# Tuning a nanobody against a Dps family protein

The target is a DNA-binding ferritin-like protein (Dps family) from Actinomycetes: MSALIEKVVGDIGEKKRWQQYRARVRELPPGHRTAVEALERYLLRRGAITEGGVLVDLHEELVGTFEQAASRGTPIGEVVGADPVRFAEVLLGGYAAGEWIAGERQRLVAAFAAAQAQDGAAS

The starting nanobody, numbered sequentially like the target, is: QVQLQESGGGLVQTGGSLRLSCKASGRTFGLYTMAWSRQAPGKQREFVASINGASDITYYSGSVKGRFTVSRDNAKETVYLQMNDLKPEDSAVYYCAAAKLLMPTTELSDFKYWGRGTQVTVSS

Computed backbone of the complex, before any changes:
């Protein structure tokens, strides 16, 4: 496990999921495997995801995408297009934005639960 | 979790052009493959065009290739269908659809979210 992944993936459940992801990558056809490994290197070094669960979620979506492409006979160039960096950045942005938004939604729900408890106590 | 609203349909003469828009709301637009389908009276819904969010890869049905162009603006969460050289057989209700897939697809069964449709009528 690279030093980058060790900084983010900490709990044992996340580590198990990461190892399962790695096994799925090894089972891909050679061209698909090379593409996923290249994208993985870029995404890990890009460093925008700080939660291990979200990082694993992103990589599971990535390998699942290439598994579906292999199953359907879709060439890797038709999955990623002419700009693999753009592909990686859109994928990353979706998961980074989801991490931030999920946190804010949960904070709002918690704040309203507290406010409702205060309001009920006052009545 | 994705709501879709089409606009831009109408009546047009053979050989004319229309541009359809589909505004998406809800989740991260860039992770979705977007598609247009159409359904004429008495016919099954058919695939027209699709565009992946992450790669911008597009697919077209044979009947529209060269005449229609699908595009998207991720910042505006909108997908477009530019329809040129319209023919009477293009008359249909056009539907916008979304699938949470990072790969492109032409399979309508992959799309879980659908708009209400917009009517396109091409007169001879």
């Amino acid at each position: 496990m690279s030093a980058l992944i060790e900084k983010v993936v900490g709990d044992i459940g996340e580590k198990k999921r990461w190892q399962q992801y790695r096994a799925r990558v090894r089972e891909l056809p050679p061209g698909h495997r090379t593409a996923v490994e290249a994208l993985e290197r870029y995404l890990l070094r890009r460093g925008a995801i700080t939660e291990g669960g979200v990082l694993v979620d992103l990589h599971e979506e990535l390998v699942g995408t290439f598994e579906q492409a292999a199953s359907r006979g879709t060439p890797i160039g038709e999955v990623v297009g002419a700009d693999p960096v753009r592909f990686a950045e859109v994928l990353l942005g979706g998961y980074a934005a989801g991490e931030w938004i999920a946190g804010e939604r949960q904070r709002l729900v918690a704040a309203f639960a507290a406010a409702q408890a205060q309001d009920g106590a006052a009545s | 979790q994705v709501q879709l609203q089409e606009s831009g349909g109408g009546l047009v003469q053979t050989g004319g052009s229309l541009r359809l828009s589909c505004k998406a709301s809800g989740r991260t637009f860039g992770l979705y493959t977007m598609a247009w389908s159409r359904q004429a009276p008495g016919k099954q819904r058919e695939f027209v065009a699709s565009i992946n969010g992450a790669s911008d890869i597009t697919y077209y049905s044979g009947s529209v290739k060269g005449r229609f162009t699908v595009s998207r603006d991720n910042a505006k969460e909108t997908v477009y269908l530019q329809m040129n050289d319209l023919k009477p057989e293009d008359s249909a209700v056009y539907y916008c659809a979304a699938a949470k897939l990072l790969m492109p697809t032409t399979e309508l069964s992959d799309f879980k979210y659908w708009g209400r449709g917009t009517q396109v009528t091409v007169s001879s």

Every structure and binding outcome here is a computer prediction, not a measurement.

## 1. A54Q/T105Y

Would A54Q/T105Y bind better or worse than the starting design? Far worse, by prediction. Originally, the nanobody's A54 nestles against target F87 and V90, its backbone hydrogen bonding to target R86, while its T105 hydrogen bonds to target R72. The candidate has no reliable modelled position on the target. Either larger side chain might crowd the interface.

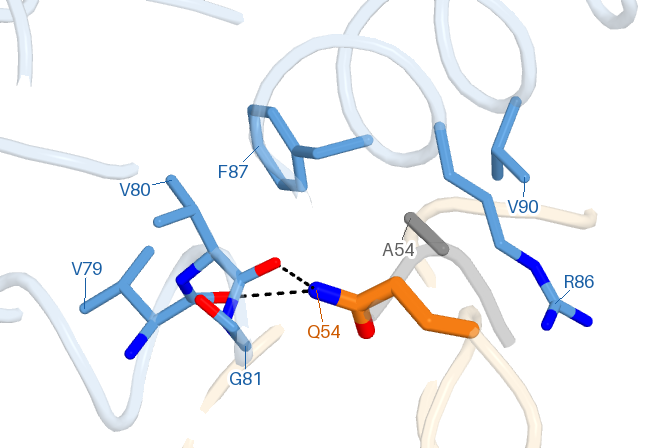
A54Q near target R86, F87 and V90, with the old side chain gray, the new one orange and target residues blue. Only one of the repeated predictions is pictured each time, with dashes for its possible hydrogen bonds; the text goes by what most predictions agree on, which may be fewer bonds.

## 2. S55N/P104A

What is the expected affinity change for S55N/P104A? A decrease. In CDR2, N55 keeps serine's hydrogen bond to the backbone of target V79 and its contact with V80, and also reaches G81. In CDR3, alanine gives up proline's contact with target E78, while neighboring M103 picks up target R72. These modest exchanges don't clearly explain the drop.

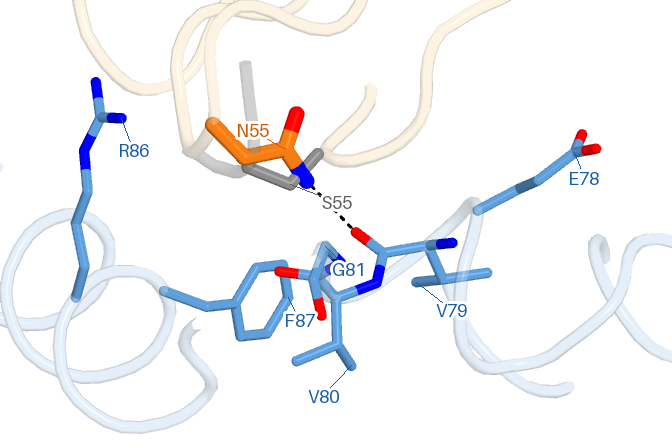
S55N beside target V79, V80 and G81.

## 3. D56F/L101Y

How does D56F/L101Y bind compared with the working design, still our starting sequence? More weakly, the model predicts. Phenylalanine rests against target R86 but cannot form aspartate's salt bridge, and the nanobody's S55 loses its hydrogen bond to target V79. Where L101 only grazes target Q68, tyrosine hydrogen bonds to Q68 and R72. The CDR2 losses may outweigh that gain.

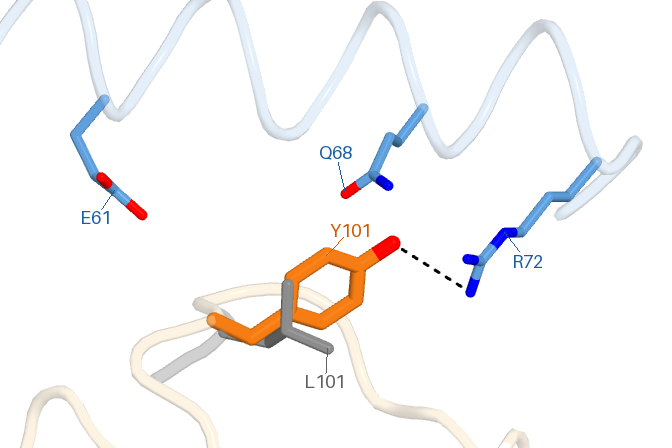
L101Y with target E61, Q68 and R72.

## 4. K100R

Is K100R beneficial, detrimental or neutral? Beneficial, in the prediction. Lysine at this CDR3 position has no consistent partner, whereas arginine forms a salt bridge with target E61 and a hydrogen bond to Y95. Both are positive, so the advantage probably lies in arginine's longer reach and broad guanidinium group, which donates hydrogen bonds in several directions. K100R joins the working design.

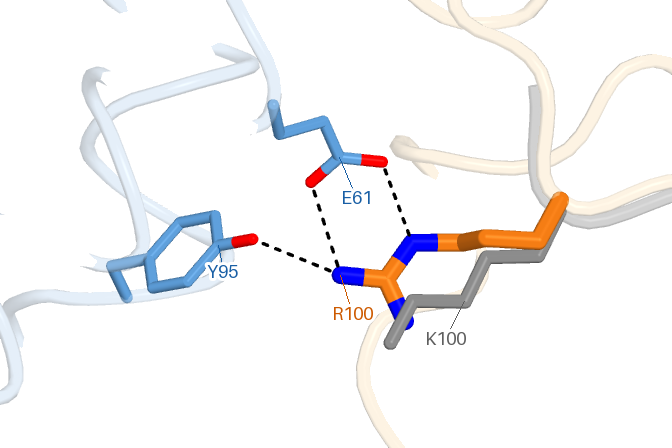
K100R with target E61 and Y95.

## 5. R27L/I57V

Would R27L/I57V bind better or worse than the working design? It is predicted to bind better. In CDR1, R27 only brushes target E99, and leucine has no lasting contact. In CDR2, the smaller valine keeps isoleucine's contact with target E78 but lets go of G81, and the nanobody's Y59 now leans against E78 too. Trimming position 57 may let the loop settle, though neither change is tested alone. Both carry forward.

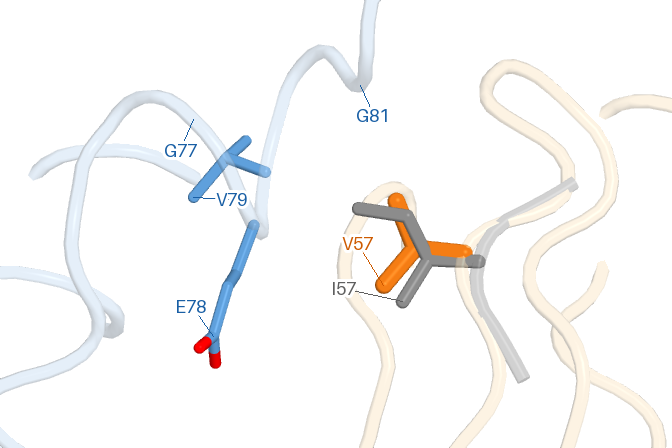
I57V beside target E78 and G81.

## 6. G53I/D56T

What should G53I/D56T do to affinity? The model predicts a large decrease. Isoleucine reaches target F87, V90 and L91, but glycine's backbone hydrogen bond to R86 disappears. Threonine trades the salt bridge with target R86 for a hydrogen bond to the V80 backbone. The nanobody shifts, with S55 losing target V79 and V80, and Y59 no longer leaning on target E78. The added bulk at 53 may push CDR2 out of place.

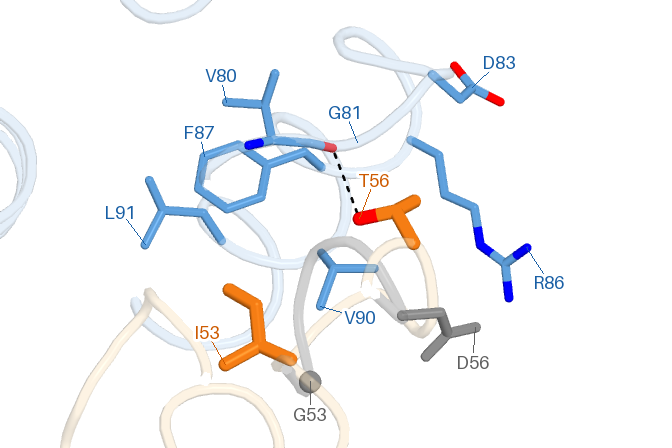
G53I/D56T among target V80, R86, F87, V90 and L91.

## 7. D56P/L102Y

How does D56P/L102Y compare with the working design? Its modelled binding is much weaker. Proline loses the salt bridge and hardly reaches target R86. Tyrosine keeps leucine's contacts with target E61, T65, F87 and L91, adding a hydrogen bond to E61.

Elsewhere, the nanobody's N52 and S55 gain hydrogen bonds to the target backbone, but in CDR1, T28 leaves target G94 and L31 leaves target L91 and Y95. A rigid proline or a bulky tyrosine could be prying that loop away.

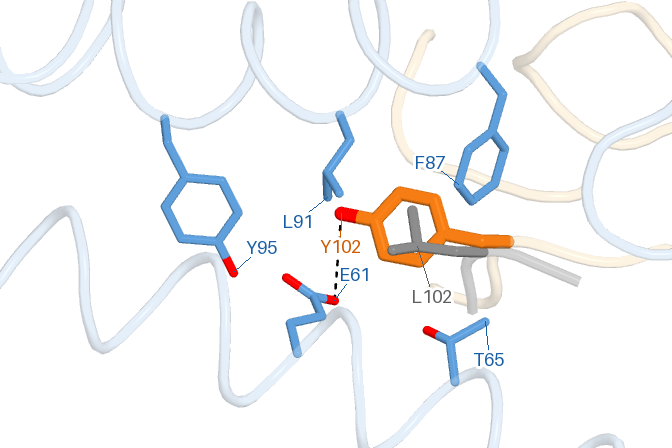
L102Y among target E61, T65, F87 and L91.

## 8. L31V/D110R

Does L31V/D110R count as beneficial, detrimental or neutral? Strongly detrimental, by prediction. In the working design, L31 lies against target L91, G94 and Y95, and D110 forms a salt bridge with target R72. The model cannot place this candidate with confidence. Valine may be too short for its patch, and arginine would bring a positive charge toward another.

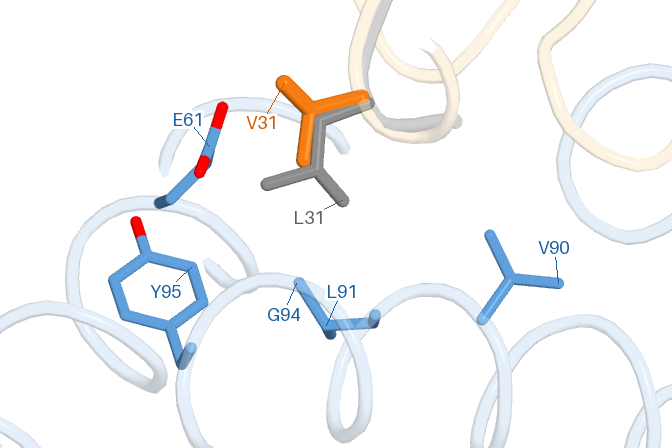
L31V laid onto the earlier design's pose, near target L91, G94 and Y95.

## 9. L31V/R100E

Would L31V/R100E bind better or worse than the working design? The prediction is far worse, with no dependable docked arrangement. Besides shortening the leucine against target L91, G94 and Y95, this candidate removes the arginine that holds target E61 and Y95. Glutamate would be expected to repel E61. Since both L31V candidates also reverse a charge, valine's own cost remains unknown.

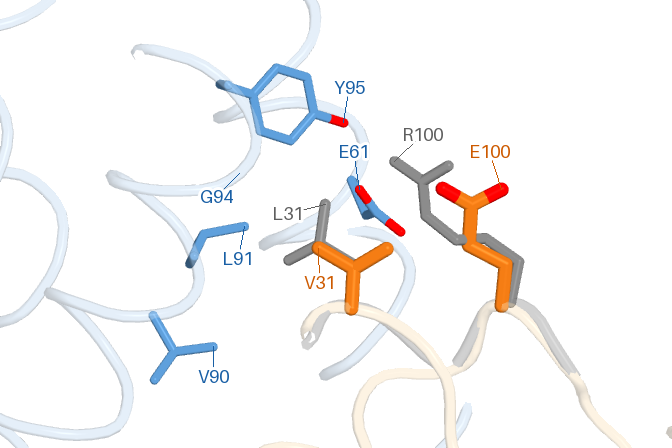
L31V/R100E laid onto the earlier design's pose, with target E61, L91, G94 and Y95.

## 10. D56T/P104A

What is the expected affinity change for D56T/P104A? An increase. Threonine gives up the salt bridge but stays against target R86 and hydrogen bonds to the V80 backbone. A104 loses proline's contact with target E78. The nanobody's A54 and M103 gain contact with target R86 and R72, respectively, while G53 loses its hydrogen bond to target R86 and S55 releases target V79 and V80.

The balance of contacts doesn't explain the gain. Each change has appeared in a weaker candidate, which casts suspicion on their earlier partners, G53I and S55N. The working design takes on both D56T and P104A.

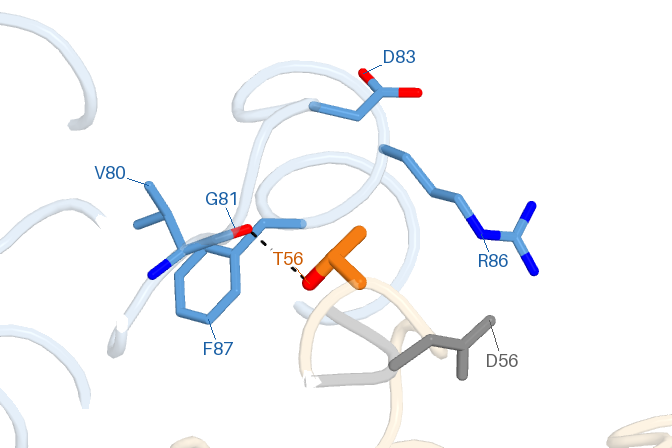
D56T beside target V80 and R86.

## 11. L101I/L102V

How does L101I/L102V bind relative to the working design? Much more weakly, according to the model, which finds no convincing placement. The nanobody's L101 has only a glancing contact with target Q68, but L102 sits among target E61, T65, F87 and L91. Valine may leave a gap there, or the adjacent beta-branched residues may distort CDR3.

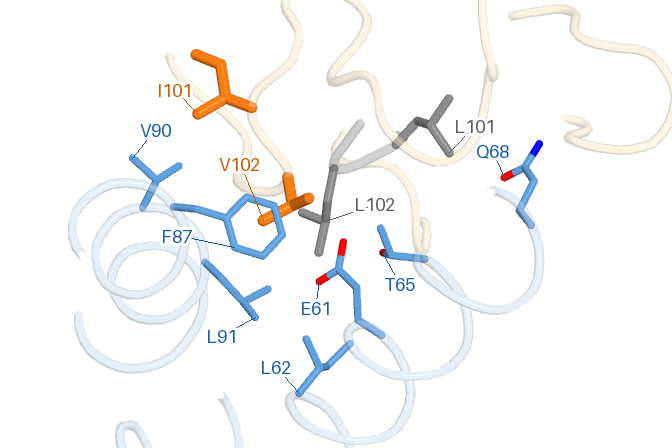
L101I/L102V near target T65, Q68, F87 and L91.

## 12. G30M/R100Y

Is G30M/R100Y beneficial, detrimental or neutral? It is predicted to be highly detrimental, and its position on the target is uncertain. The nanobody's G30 just skims target V90, while R100 bonds to target E61 and Y95. Tyrosine cannot supply that salt bridge, and methionine adds bulk to CDR1 while removing glycine's flexibility. Either could matter.

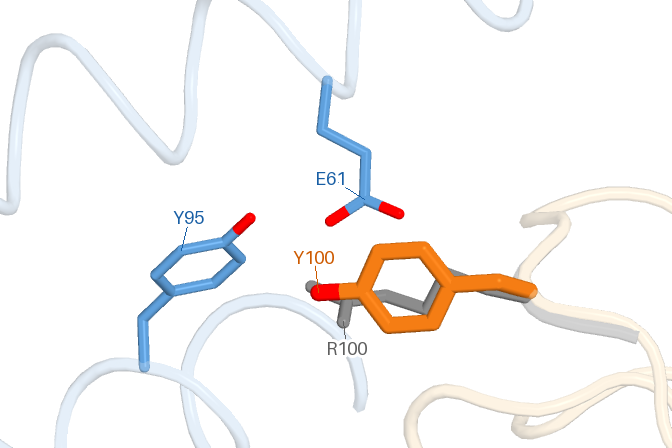
R100Y laid onto the earlier design's pose, with target E61 and Y95.

## 13. M103Y/T105S

Would M103Y/T105S bind better or worse than the working design? Far worse, the model says. Methionine spreads across target T65, Q68, A69, R72 and V79. Tyrosine hydrogen bonds to Q68 and R72 and still touches V79, but loses T65 and A69. At nanobody position 105, both threonine and serine are now only marginally in contact with target R72. The likelier problem is that a rigid ring fits this surface less well than a flexible chain.

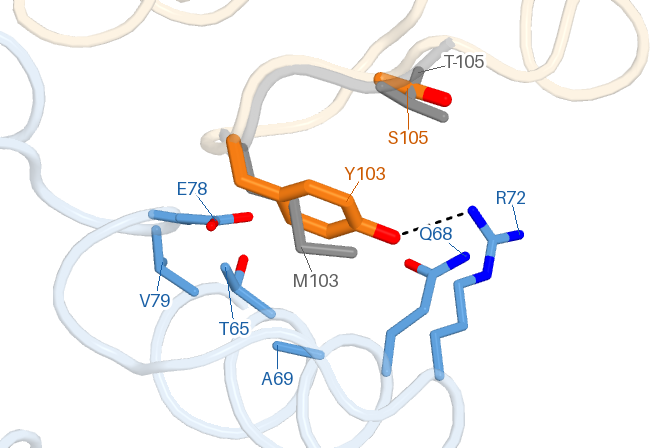
M103Y/T105S near target T65, Q68, A69, R72 and V79.

## 14. T28L/L102T

What affinity change is expected from T28L/L102T? A large decrease, with no trustworthy model of the complex. In the working design, T28 rests on target G94, and L102 contacts target E61, T65, F87 and L91. Threonine at 102 is shorter and more polar, probably a poor match for the greasy F87 and L91, though the larger leucine at 28 could also interfere.

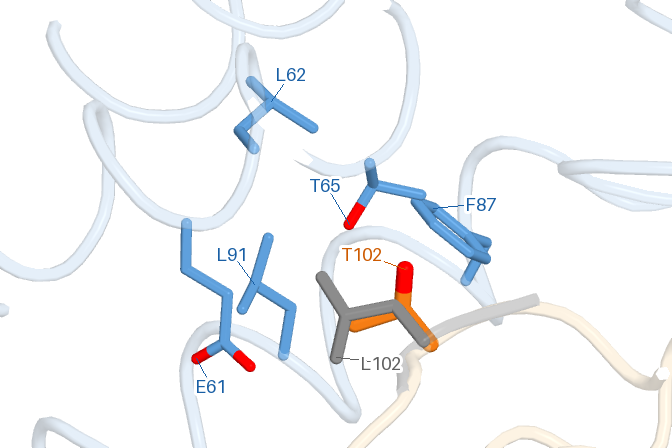
L102T laid onto the earlier design's pose, among target E61, T65, F87 and L91.

## 15. T56I/R100K

How does T56I/R100K bind compared with the working design? Its predicted binding is weaker. Isoleucine lacks a hydroxyl, loses the hydrogen bond to target V80 and scarcely meets R86. Lysine only brushes target E61 and Y95, where arginine bonds to both. The nanobody's S55 and Y59 regain packing against target V80 and E78, respectively, while A54 loses its packing against target R86. The drop fits arginine's earlier advantage, though T56I may contribute.

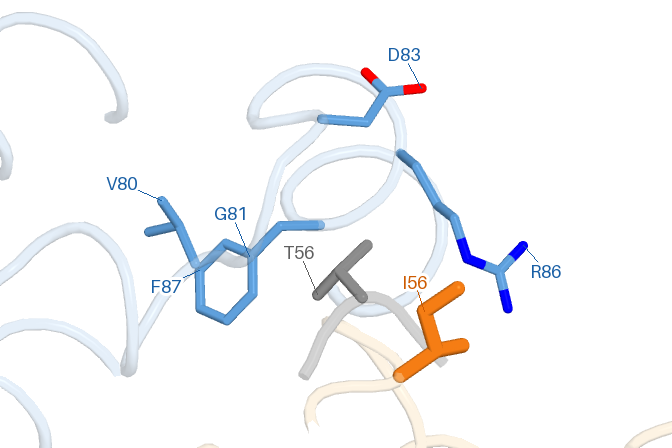
T56I near target V80 and R86.

## What this target wants

The best design is candidate 10, carrying R27L/D56T/I57V/K100R/P104A. It has a confidently modelled interface and is predicted to bind far better than the start.

Its sequence is: QVQLQESGGGLVQTGGSLRLSCKASGLTFGLYTMAWSRQAPGKQREFVASINGASTVTYYSGSVKGRFTVSRDNAKETVYLQMNDLKPEDSAVYYCAAARLLMATTELSDFKYWGRGTQVTVSS

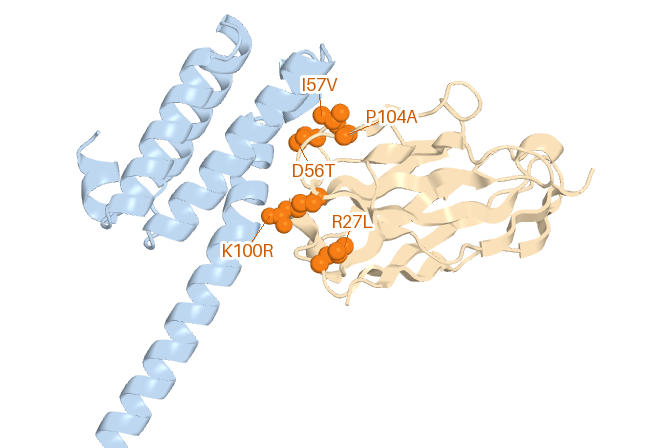
The final complex, with the target pale blue, the nanobody pale orange and side chains that differ from the start as orange spheres.

The predictions favor a CDR3 with charged anchors and a hydrophobic middle. Arginine at 100, engaging target E61 and Y95, is the only change shown to help on its own. Aspartate at 110 pairs with target R72. Between them, leucine at 102 meets target F87 and L91, and flexible methionine at 103 covers target T65, A69 and V79.

In CDR2, they favor small residues: glycine at 53, alanine at 54 against target R86, F87 and V90, and threonine at 56, whose hydroxyl can reach the target V80 backbone. The nanobody's V57 and Y59 hold target E78. In CDR1, T28 and L31 cover the target's helical patch at L91, G94 and Y95.

The predictions argue against charge reversals at 100 or 110, bulk at 53 or 54, smaller residues at 102, and tyrosine at 102 or 103, although each of these warnings comes from paired changes. Extra hydrogen bonds are not enough: several candidates gain them while losing existing contacts, and are predicted to bind more weakly.